# A nanobody against a DUF982 protein, one variant at a time

The target was a DUF982 domain-containing protein from Hyphomicrobiales, possibly a single domain of it. The nanobody's site combined the target's strands with a long loop leading toward its C-terminus.

Target sequence: MNHGRFDEPVTILVGMGFPARIENAMEAYALLQDWPALQRSGAHTLALNACKAGVAGDVDPETVRATLIAFARRNDILVENTGPLPHGTDAGAGSGRSSFP

Starting nanobody: EVQLVESGGGLVQPGGSLTLSCAASGSTDRINVMAWYRQAPGKKRELVAGIKDGNTTHYMDSVKGRFTISRDNAKNSVYLQMNSLRAEDTAVYYCTAIIYDPPRGVRYEYWGQGTLVTVSS

Computed backbone of the complex, before any changes:
């Protein structure tokens, strides 16, 4: 059942600064493979290796997700969805989550 | 915090036109990007168009030349002009805004409620 799919998507700014939603390890791997070579860092290496391992089934998808978030945060491209259950947003049956914005 | 209210959805014939509007309120001074997403039943939510500072815009390939995103900074509003509408454009359209919060060093994405566009004869 684990297609490398994340429990929650990760949204990051790509290209000219527009959002992309990353939902699984394969999408994350593709993003990191296309990353500009001159901008590759230790954080890029860790994230790329985690994504590669996640695609292979050797690493849990949530570990891949956490590594991608760390990479995105270090590169100042991470976008967080707002946590409170605003009226009209599909909050489903999930538990509310405390947010440290 | 930002609240987003979409309007302008409705039923339209193929080849017709609609203008979607999105009004932002609240802490709007930090809005970096505004965008429209759409989601048809059973399909993945997709970015339709975005606009950021200056005249920087982005469009998905299938809407280029048919849709135009624009903004009115005085009204904190963004618009999506949709022309030459097709059945495949049928979806709920969502307005979004991304806020940069420098004190916290993070970005937040806010979503509206959605407005339904139906393209049918």
């Amino acid at each position: 059942m684990n297609h490398g799919r994340f429990d929650e998507p990760v949204t990051i700014l790509v290209g000219m600064g527009f959002p992309a939603r990353i939902e699984n390890a394969m999408e994350a791997y593709a993003l990191l493979q296309d990353w500009p070579a001159l901008q590759r860092s230790g954080a890029h290496t860790l994230a790329l290796n985690a994504c590669k391992a996640g695609v292979a089934g050797d690493v849990d998808p949530e570990t891949v997700r956490a590594t991608l978030i760390a990479f995105a945060r270090r590169n100042d491209i991470l976008v967080e969805n707002t946590g409170p259950l605003p009226h009209g947003t599909d909050a489903g049956a999930g538990s509310g989550r405390s947010s440290f914005p | 915090e930002v609240q987003l209210v979409e309007s302008g959805g409705g039923l339209v014939q193929p080849g017709g036109s609609l203008t979607l509007s999105c009004a932002a309120s609240g802490s709007t001074d930090r809005i970096n990007v505004m965008a429209w997403y759409r989601q048809a039943p059973g399909k993945k939510r997709e970015l339709v168009a975005g606009i950021k500072d200056g005249n920087t815009t982005h469009y998905m390939d299938s809407v280029k030349g048919r849709f135009t995103i624009s903004r009115d900074n005085a009204k904190n509003s963004v618009y999506l002009q949709m022309n030459s509408l097709r059945a495949e454009d049928t979806a709920v359209y969502y307005c979004t805004a991304i806020i940069y919060d420098p004190p916290r060093g993070v970005r937040y994405e806010y979503w509206g409620q959605g407005t339904l566009v139906t393209v049918s004869s």

All structures and binding effects here came from computation, not measurement. Residues are numbered sequentially along each chain rather than by an antibody scheme. Each round was compared with the parent, the best design up to that point.

## CDR3 and the target's long loop

Round 1 put leucine in place of the binder's Asn32, alanine in place of Arg104 and leucine in place of Glu109. The predicted effect was positive, and this variant became the parent. Positions 32, in CDR1, and 104, in CDR3, had no consistent target contact before or after. Position 109 kept its backbone hydrogen bond with target Glu80, while binder Arg107 gained one to the backbone of target Leu78. Removing a negative charge near Glu80 may have helped, but no change was tested alone.

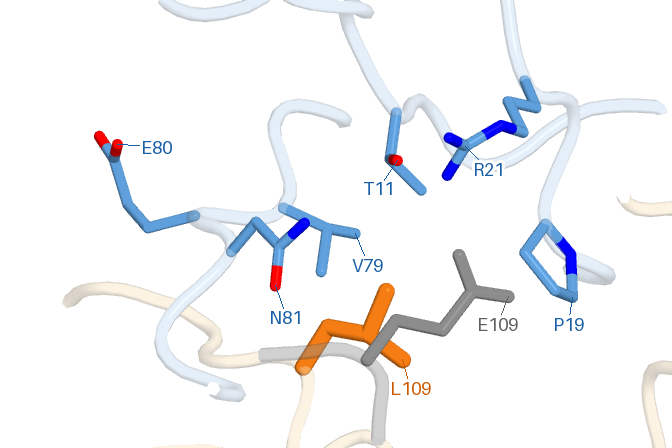
Leucine (orange) in place of Glu109 (gray), with target residues including Val79 and Glu80 in blue. Only one of the repeated predictions is pictured each time, with dashes for its possible hydrogen bonds; only those that persist from model to model count as bonds in the text.

Round 2 tried lysine in place of Arg107 in CDR3, for a predicted loss. Lysine preserved the salt bridge with target Asp76, the hydrogen bonds to the Asp76 and Glu80 backbones, and the packing against Leu13 and Val79. It gave up the packing against Asp76 and the hydrogen bond to Leu78. Charge alone seemed insufficient: arginine's broad guanidinium group can reach more partners than lysine's amine.

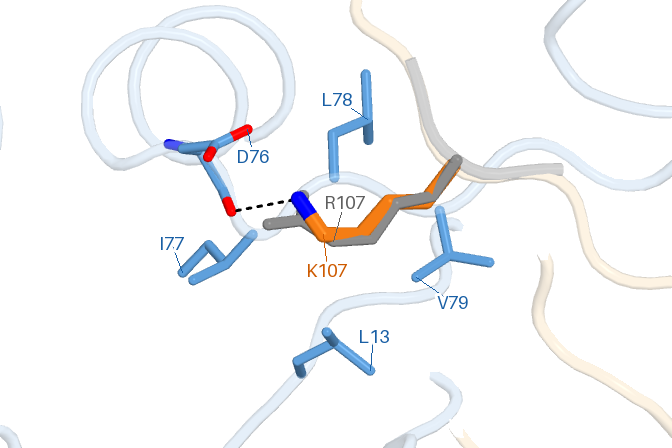
Lysine in place of Arg107, beside target Leu13, Asp76 and Leu78.

## CDR2 and the target's Phe18

In round 3, leucine in place of Ile51 was predicted to be strongly deleterious. Either residue at this CDR2 position only grazed target Phe18, so the contacts did not explain the result. Moving the side chain's branch point may have disturbed the nanobody's own packing.

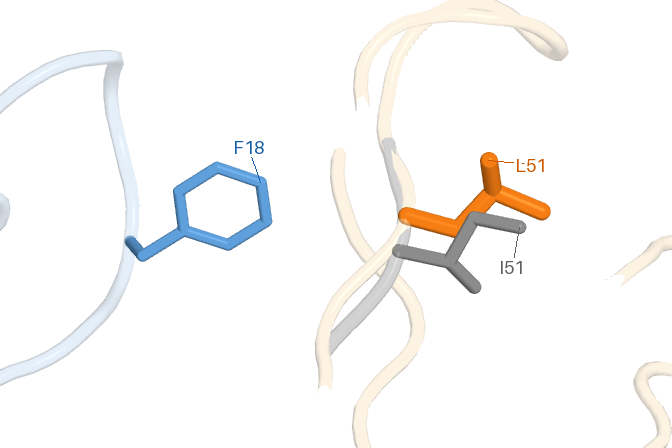
Leucine in place of Ile51, with target Phe18.

Leucine in place of the neighboring Gly50, in round 4, gave a large predicted loss. Glycine had lain just within reach of target Phe18, and the variant could not be placed reliably on the target. There may have been no room for a bulky side chain here.

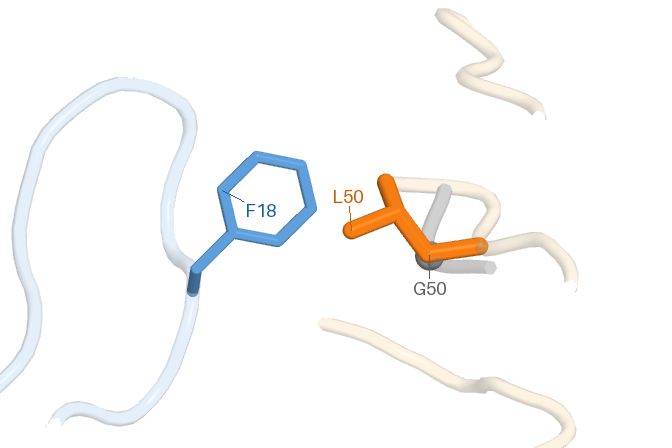
Leucine in place of Gly50, near target Phe18.

Round 5 combined valine in place of Gly50, alanine in place of Lys52 and asparagine in place of Tyr108. The predicted effect was strongly negative. In the parent, Lys52 had hydrogen-bonded to the backbone of target Met16 and rested against Gly17 and Phe18, while Tyr108 in CDR3 lay against target Glu80 and Thr82. No dependable arrangement emerged for the variant. Crowding at position 50 would fit round 4, though either smaller side chain could also have contributed.

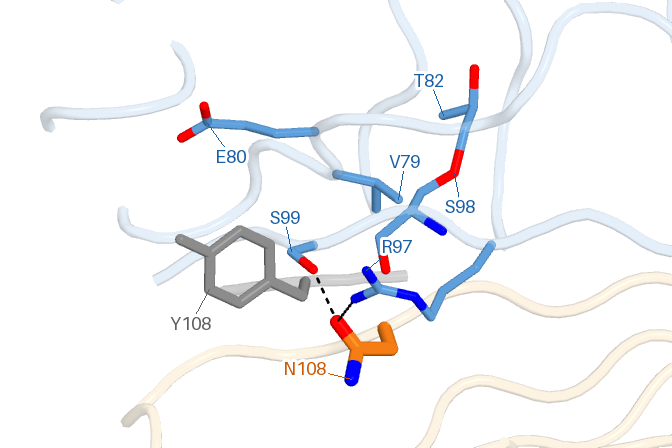
Asparagine in place of Tyr108, with target Val79, Glu80 and Thr82.

## Across the three binding loops

Round 6 placed asparagine in place of Arg30 in CDR1, a change predicted to be beneficial and carried forward. Neither residue made lasting contact with the target. New packing appeared elsewhere, with binder Tyr94, Leu109 and Tyr110 meeting target Pro86, Thr11 and Thr82, respectively. The benefit was presumably indirect.

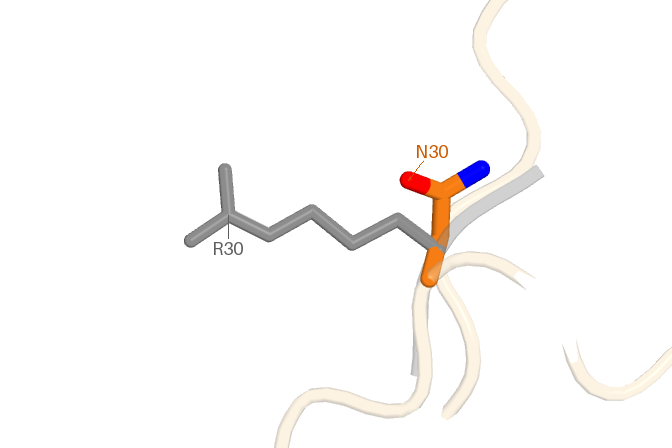
Asparagine in place of Arg30, with no target residue near enough to draw.

Round 7 brought proline in place of His58, leucine in place of Ile98 and tyrosine in place of Arg107, together predicted to be very harmful. His58 in CDR2 had leaned on target Phe18, and Ile98 in CDR3 on target Pro19 and Val79. The variant's position was too uncertain to read new contacts. Tyrosine cannot form arginine's salt bridge, and proline can distort a backbone, so several causes were plausible.

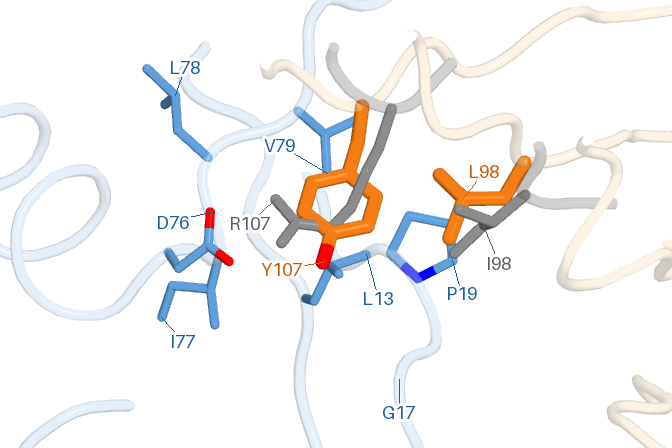
Tyrosine in place of Arg107 and leucine in place of Ile98, with target Pro19, Asp76 and Val79.

Round 8 repeated lysine in place of Arg107 on the newer parent, and the predicted effect was again negative. As before, the salt bridge survived, but the packing against target Asp76 and the hydrogen bond to Leu78 disappeared.

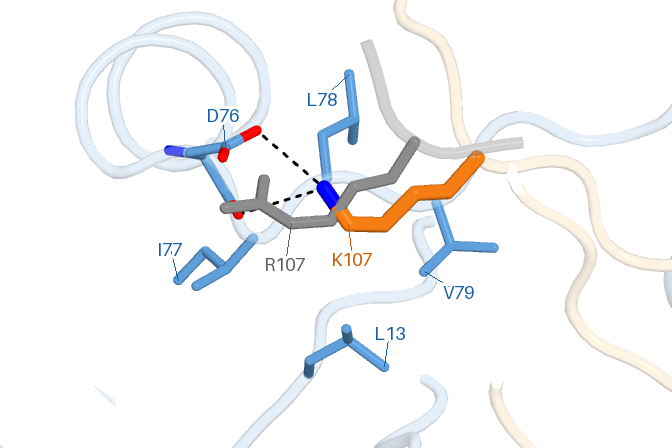
Lysine in place of Arg107, alongside target Asp76, Leu78 and Val79.

In round 9, tryptophan in place of His58, tyrosine in place of Arg107 and glutamine in place of Leu109 produced a large predicted loss. The modelled complex was unreliable. The changes put a larger ring where histidine had met target Phe18, removed the charge paired with target Asp76, and made the side chain beside target Thr11 polar. Their effects could not be separated.

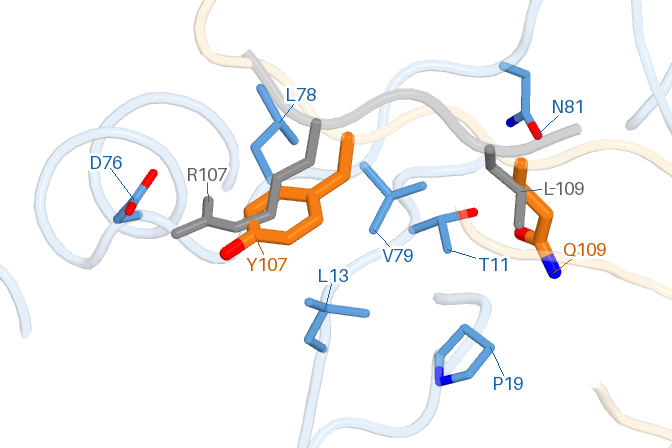
Tyrosine in place of Arg107 and glutamine in place of Leu109, with target Thr11, Leu13 and Asp76.

Round 10 used alanine in place of Val33, glutamine in place of Lys52 and alanine in place of Arg107. The set was predicted to be highly deleterious, and no clear binding geometry remained. Val33 in CDR1 and Lys52 had both pressed against target Phe18, so the variant may have weakened that patch and the Asp76 contact at once.

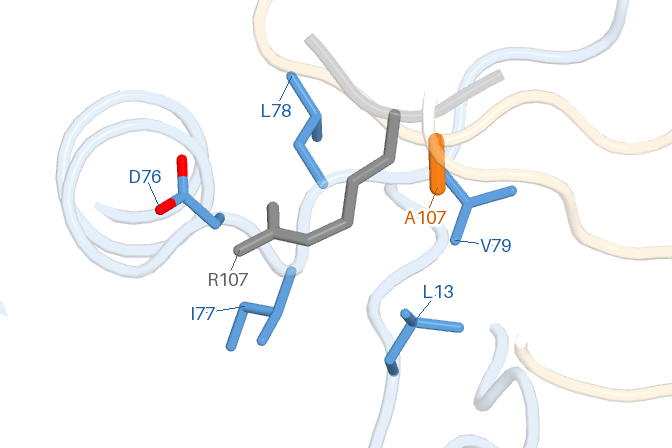
Alanine in place of Arg107, with target Leu13, Asp76 and Val79.

Glycine in place of Arg107, the only change in round 11, had a strongly negative predicted effect. The nanobody no longer settled convincingly on the target. Glycine could in principle keep the backbone hydrogen bond with target Glu80, but it has no side chain to reach Leu13 or Asp76, and it may also have loosened CDR3.

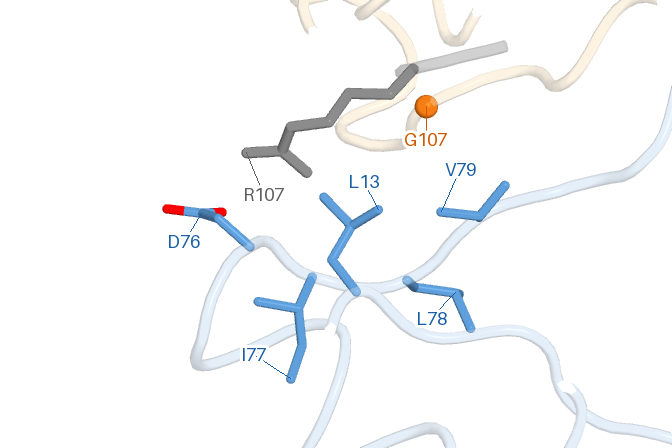
Glycine in place of Arg107, near target Leu13 and Asp76 through Val79.

## CDR3 and the target's C-terminal stretch

Round 12 introduced arginine in place of Tyr110, a predicted gain that made this variant the parent. Tyrosine had rested on target Thr82, whereas arginine sat near target Arg97, a like-charge pairing that did not explain the improvement. Elsewhere, binder Arg45, Asp101 and Tyr108 gained packing against target Phe100, Pro84 and Gly83, respectively. Binder Tyr94 and Val106 lost theirs against target Pro86 and Glu80, and Leu109 lost a backbone hydrogen bond to target Thr82. The rearrangement may have been favorable on balance.

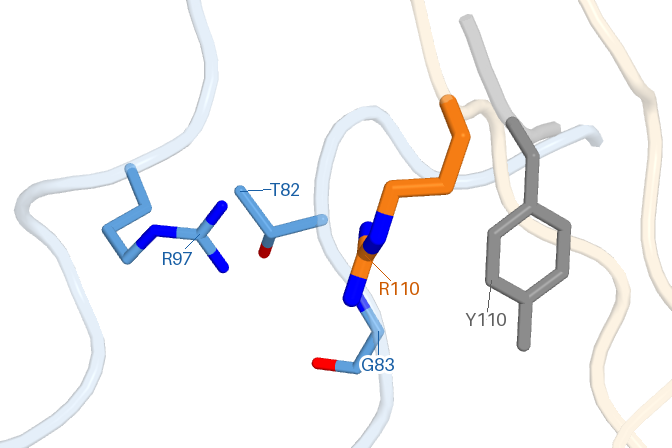
Arginine in place of Tyr110, with target Thr82, Gly83 and Arg97.

Round 13 joined methionine in place of Ile98, aspartate in place of Ala104 and phenylalanine in place of Arg107. The predicted loss was large, and the variant's placement was uncertain. Ala104 had by then come to lie against target Pro84, where a charge might fit poorly. Methionine altered the shape facing target Pro19 and Val79, and phenylalanine could not supply arginine's side-chain hydrogen bonds. Any of these might have mattered.

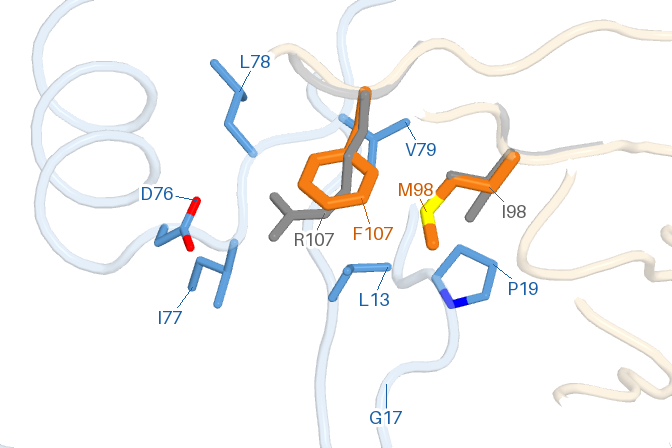
Phenylalanine in place of Arg107 and methionine in place of Ile98, overlaid on the parent's pose with target Pro19, Asp76 and Val79.

In round 14, isoleucine in place of Tyr108 was predicted to be very harmful. Tyrosine had spanned target Glu80, Thr82, Gly83 and Pro84, but isoleucine reached only Thr82. The nanobody shifted: its Val106 regained target Glu80, while Arg45, Asp101 and Leu109 lost their packing against target Phe100, Pro84 and Thr11. The broad ring probably helped hold the target loop in position.

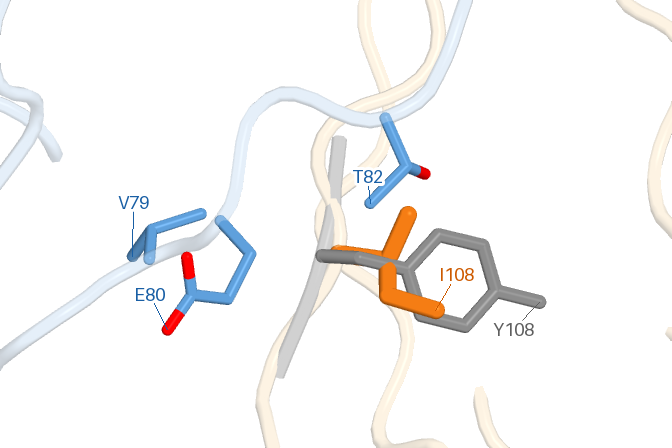
Isoleucine in place of Tyr108, with the parent overlaid on the variant's pose beside target Val79, Glu80 and Thr82.

Isoleucine in place of Val106, in round 15, was predicted to be neutral. Valine had only brushed target Glu80 and Pro84. The longer isoleucine packed against Glu80, and binder Arg45 picked up target Pro101, but the extra contact brought no clear advantage and valine stayed.

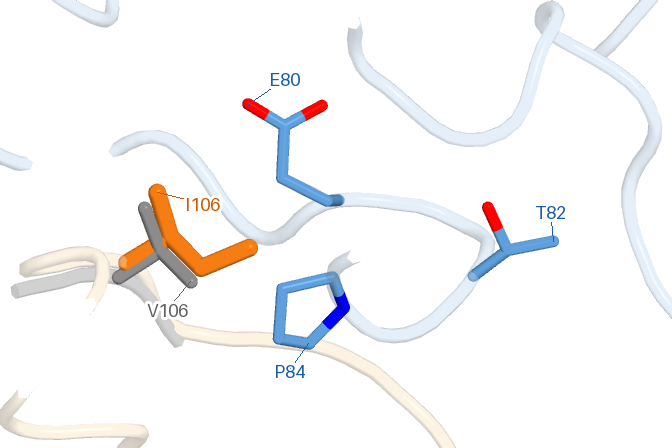
Isoleucine in place of Val106, with target Glu80, Thr82 and Pro84.

Round 16 tested isoleucine in place of Arg107, with a strongly negative predicted effect. No trustworthy complex resulted. A hydrophobic side chain might suit target Leu13 and Val79, but it apparently could not compensate for arginine's polar bonds to Asp76 and Leu78.

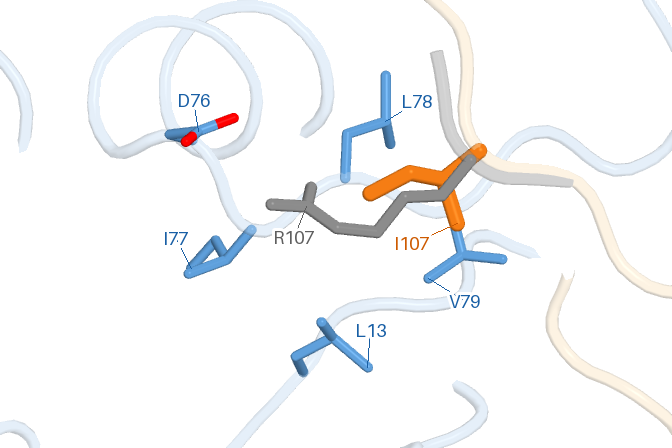
Isoleucine in place of Arg107, overlaid on the parent's pose with target Leu13, Asp76 and Val79.

Round 17 put proline in place of Thr57, glutamate in place of Asp101 and tyrosine in place of Arg107, a combination predicted to be strongly deleterious. Thr57 in CDR2 had skimmed target Phe18, and Asp101 had rested against target Pro84. The variant's contacts could not be assigned with confidence. Losing arginine was a likely contributor, though the other changes were never isolated.

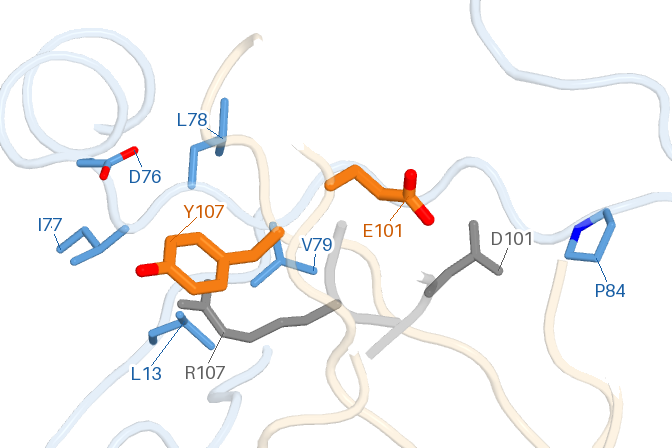
Tyrosine in place of Arg107 and glutamate in place of Asp101, with target Asp76, Leu78 and Pro84.

## The whole interface

The best design was the round 12 variant, a large predicted gain over the start with a confidently modelled interface. It carried Asn30, Leu32, Ala104, Leu109 and Arg110.

Final nanobody: EVQLVESGGGLVQPGGSLTLSCAASGSTDNILVMAWYRQAPGKKRELVAGIKDGNTTHYMDSVKGRFTISRDNAKNSVYLQMNSLRAEDTAVYYCTAIIYDPPAGVRYLRWGQGTLVTVSS

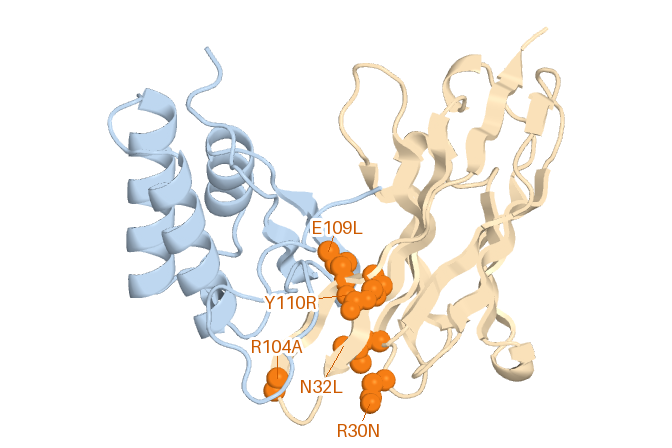
The final complex, with the target pale blue, the binder pale orange and side chains that differ from the start as orange spheres.

The predictions favored a CDR3 fitted closely along the target's long loop. Binder position 107 called for arginine, which combined a salt bridge to target Asp76, hydrogen bonds to the loop's backbone and packing against Leu13 and Val79. Even lysine fell short. Position 108 favored tyrosine's broad ring over isoleucine, while hydrophobic Ile98 and Leu109 covered target Pro19, Val79 and Thr11. Position 106 accepted either valine or isoleucine, and the preferences for Asn30 and Arg110 appeared indirect.

On the strands, the favored design surrounded target Phe18 with binder Val33, Lys52, Thr56 and His58. The framework added Tyr37 and Leu47 against target Pro19, a salt bridge from Lys44 to target Glu27, and Arg45 and Trp111 against target Phe100. The predictions argued against adding bulk at binder Gly50, exchanging Ile51 for leucine, or giving up Arg107 or the Tyr108 ring.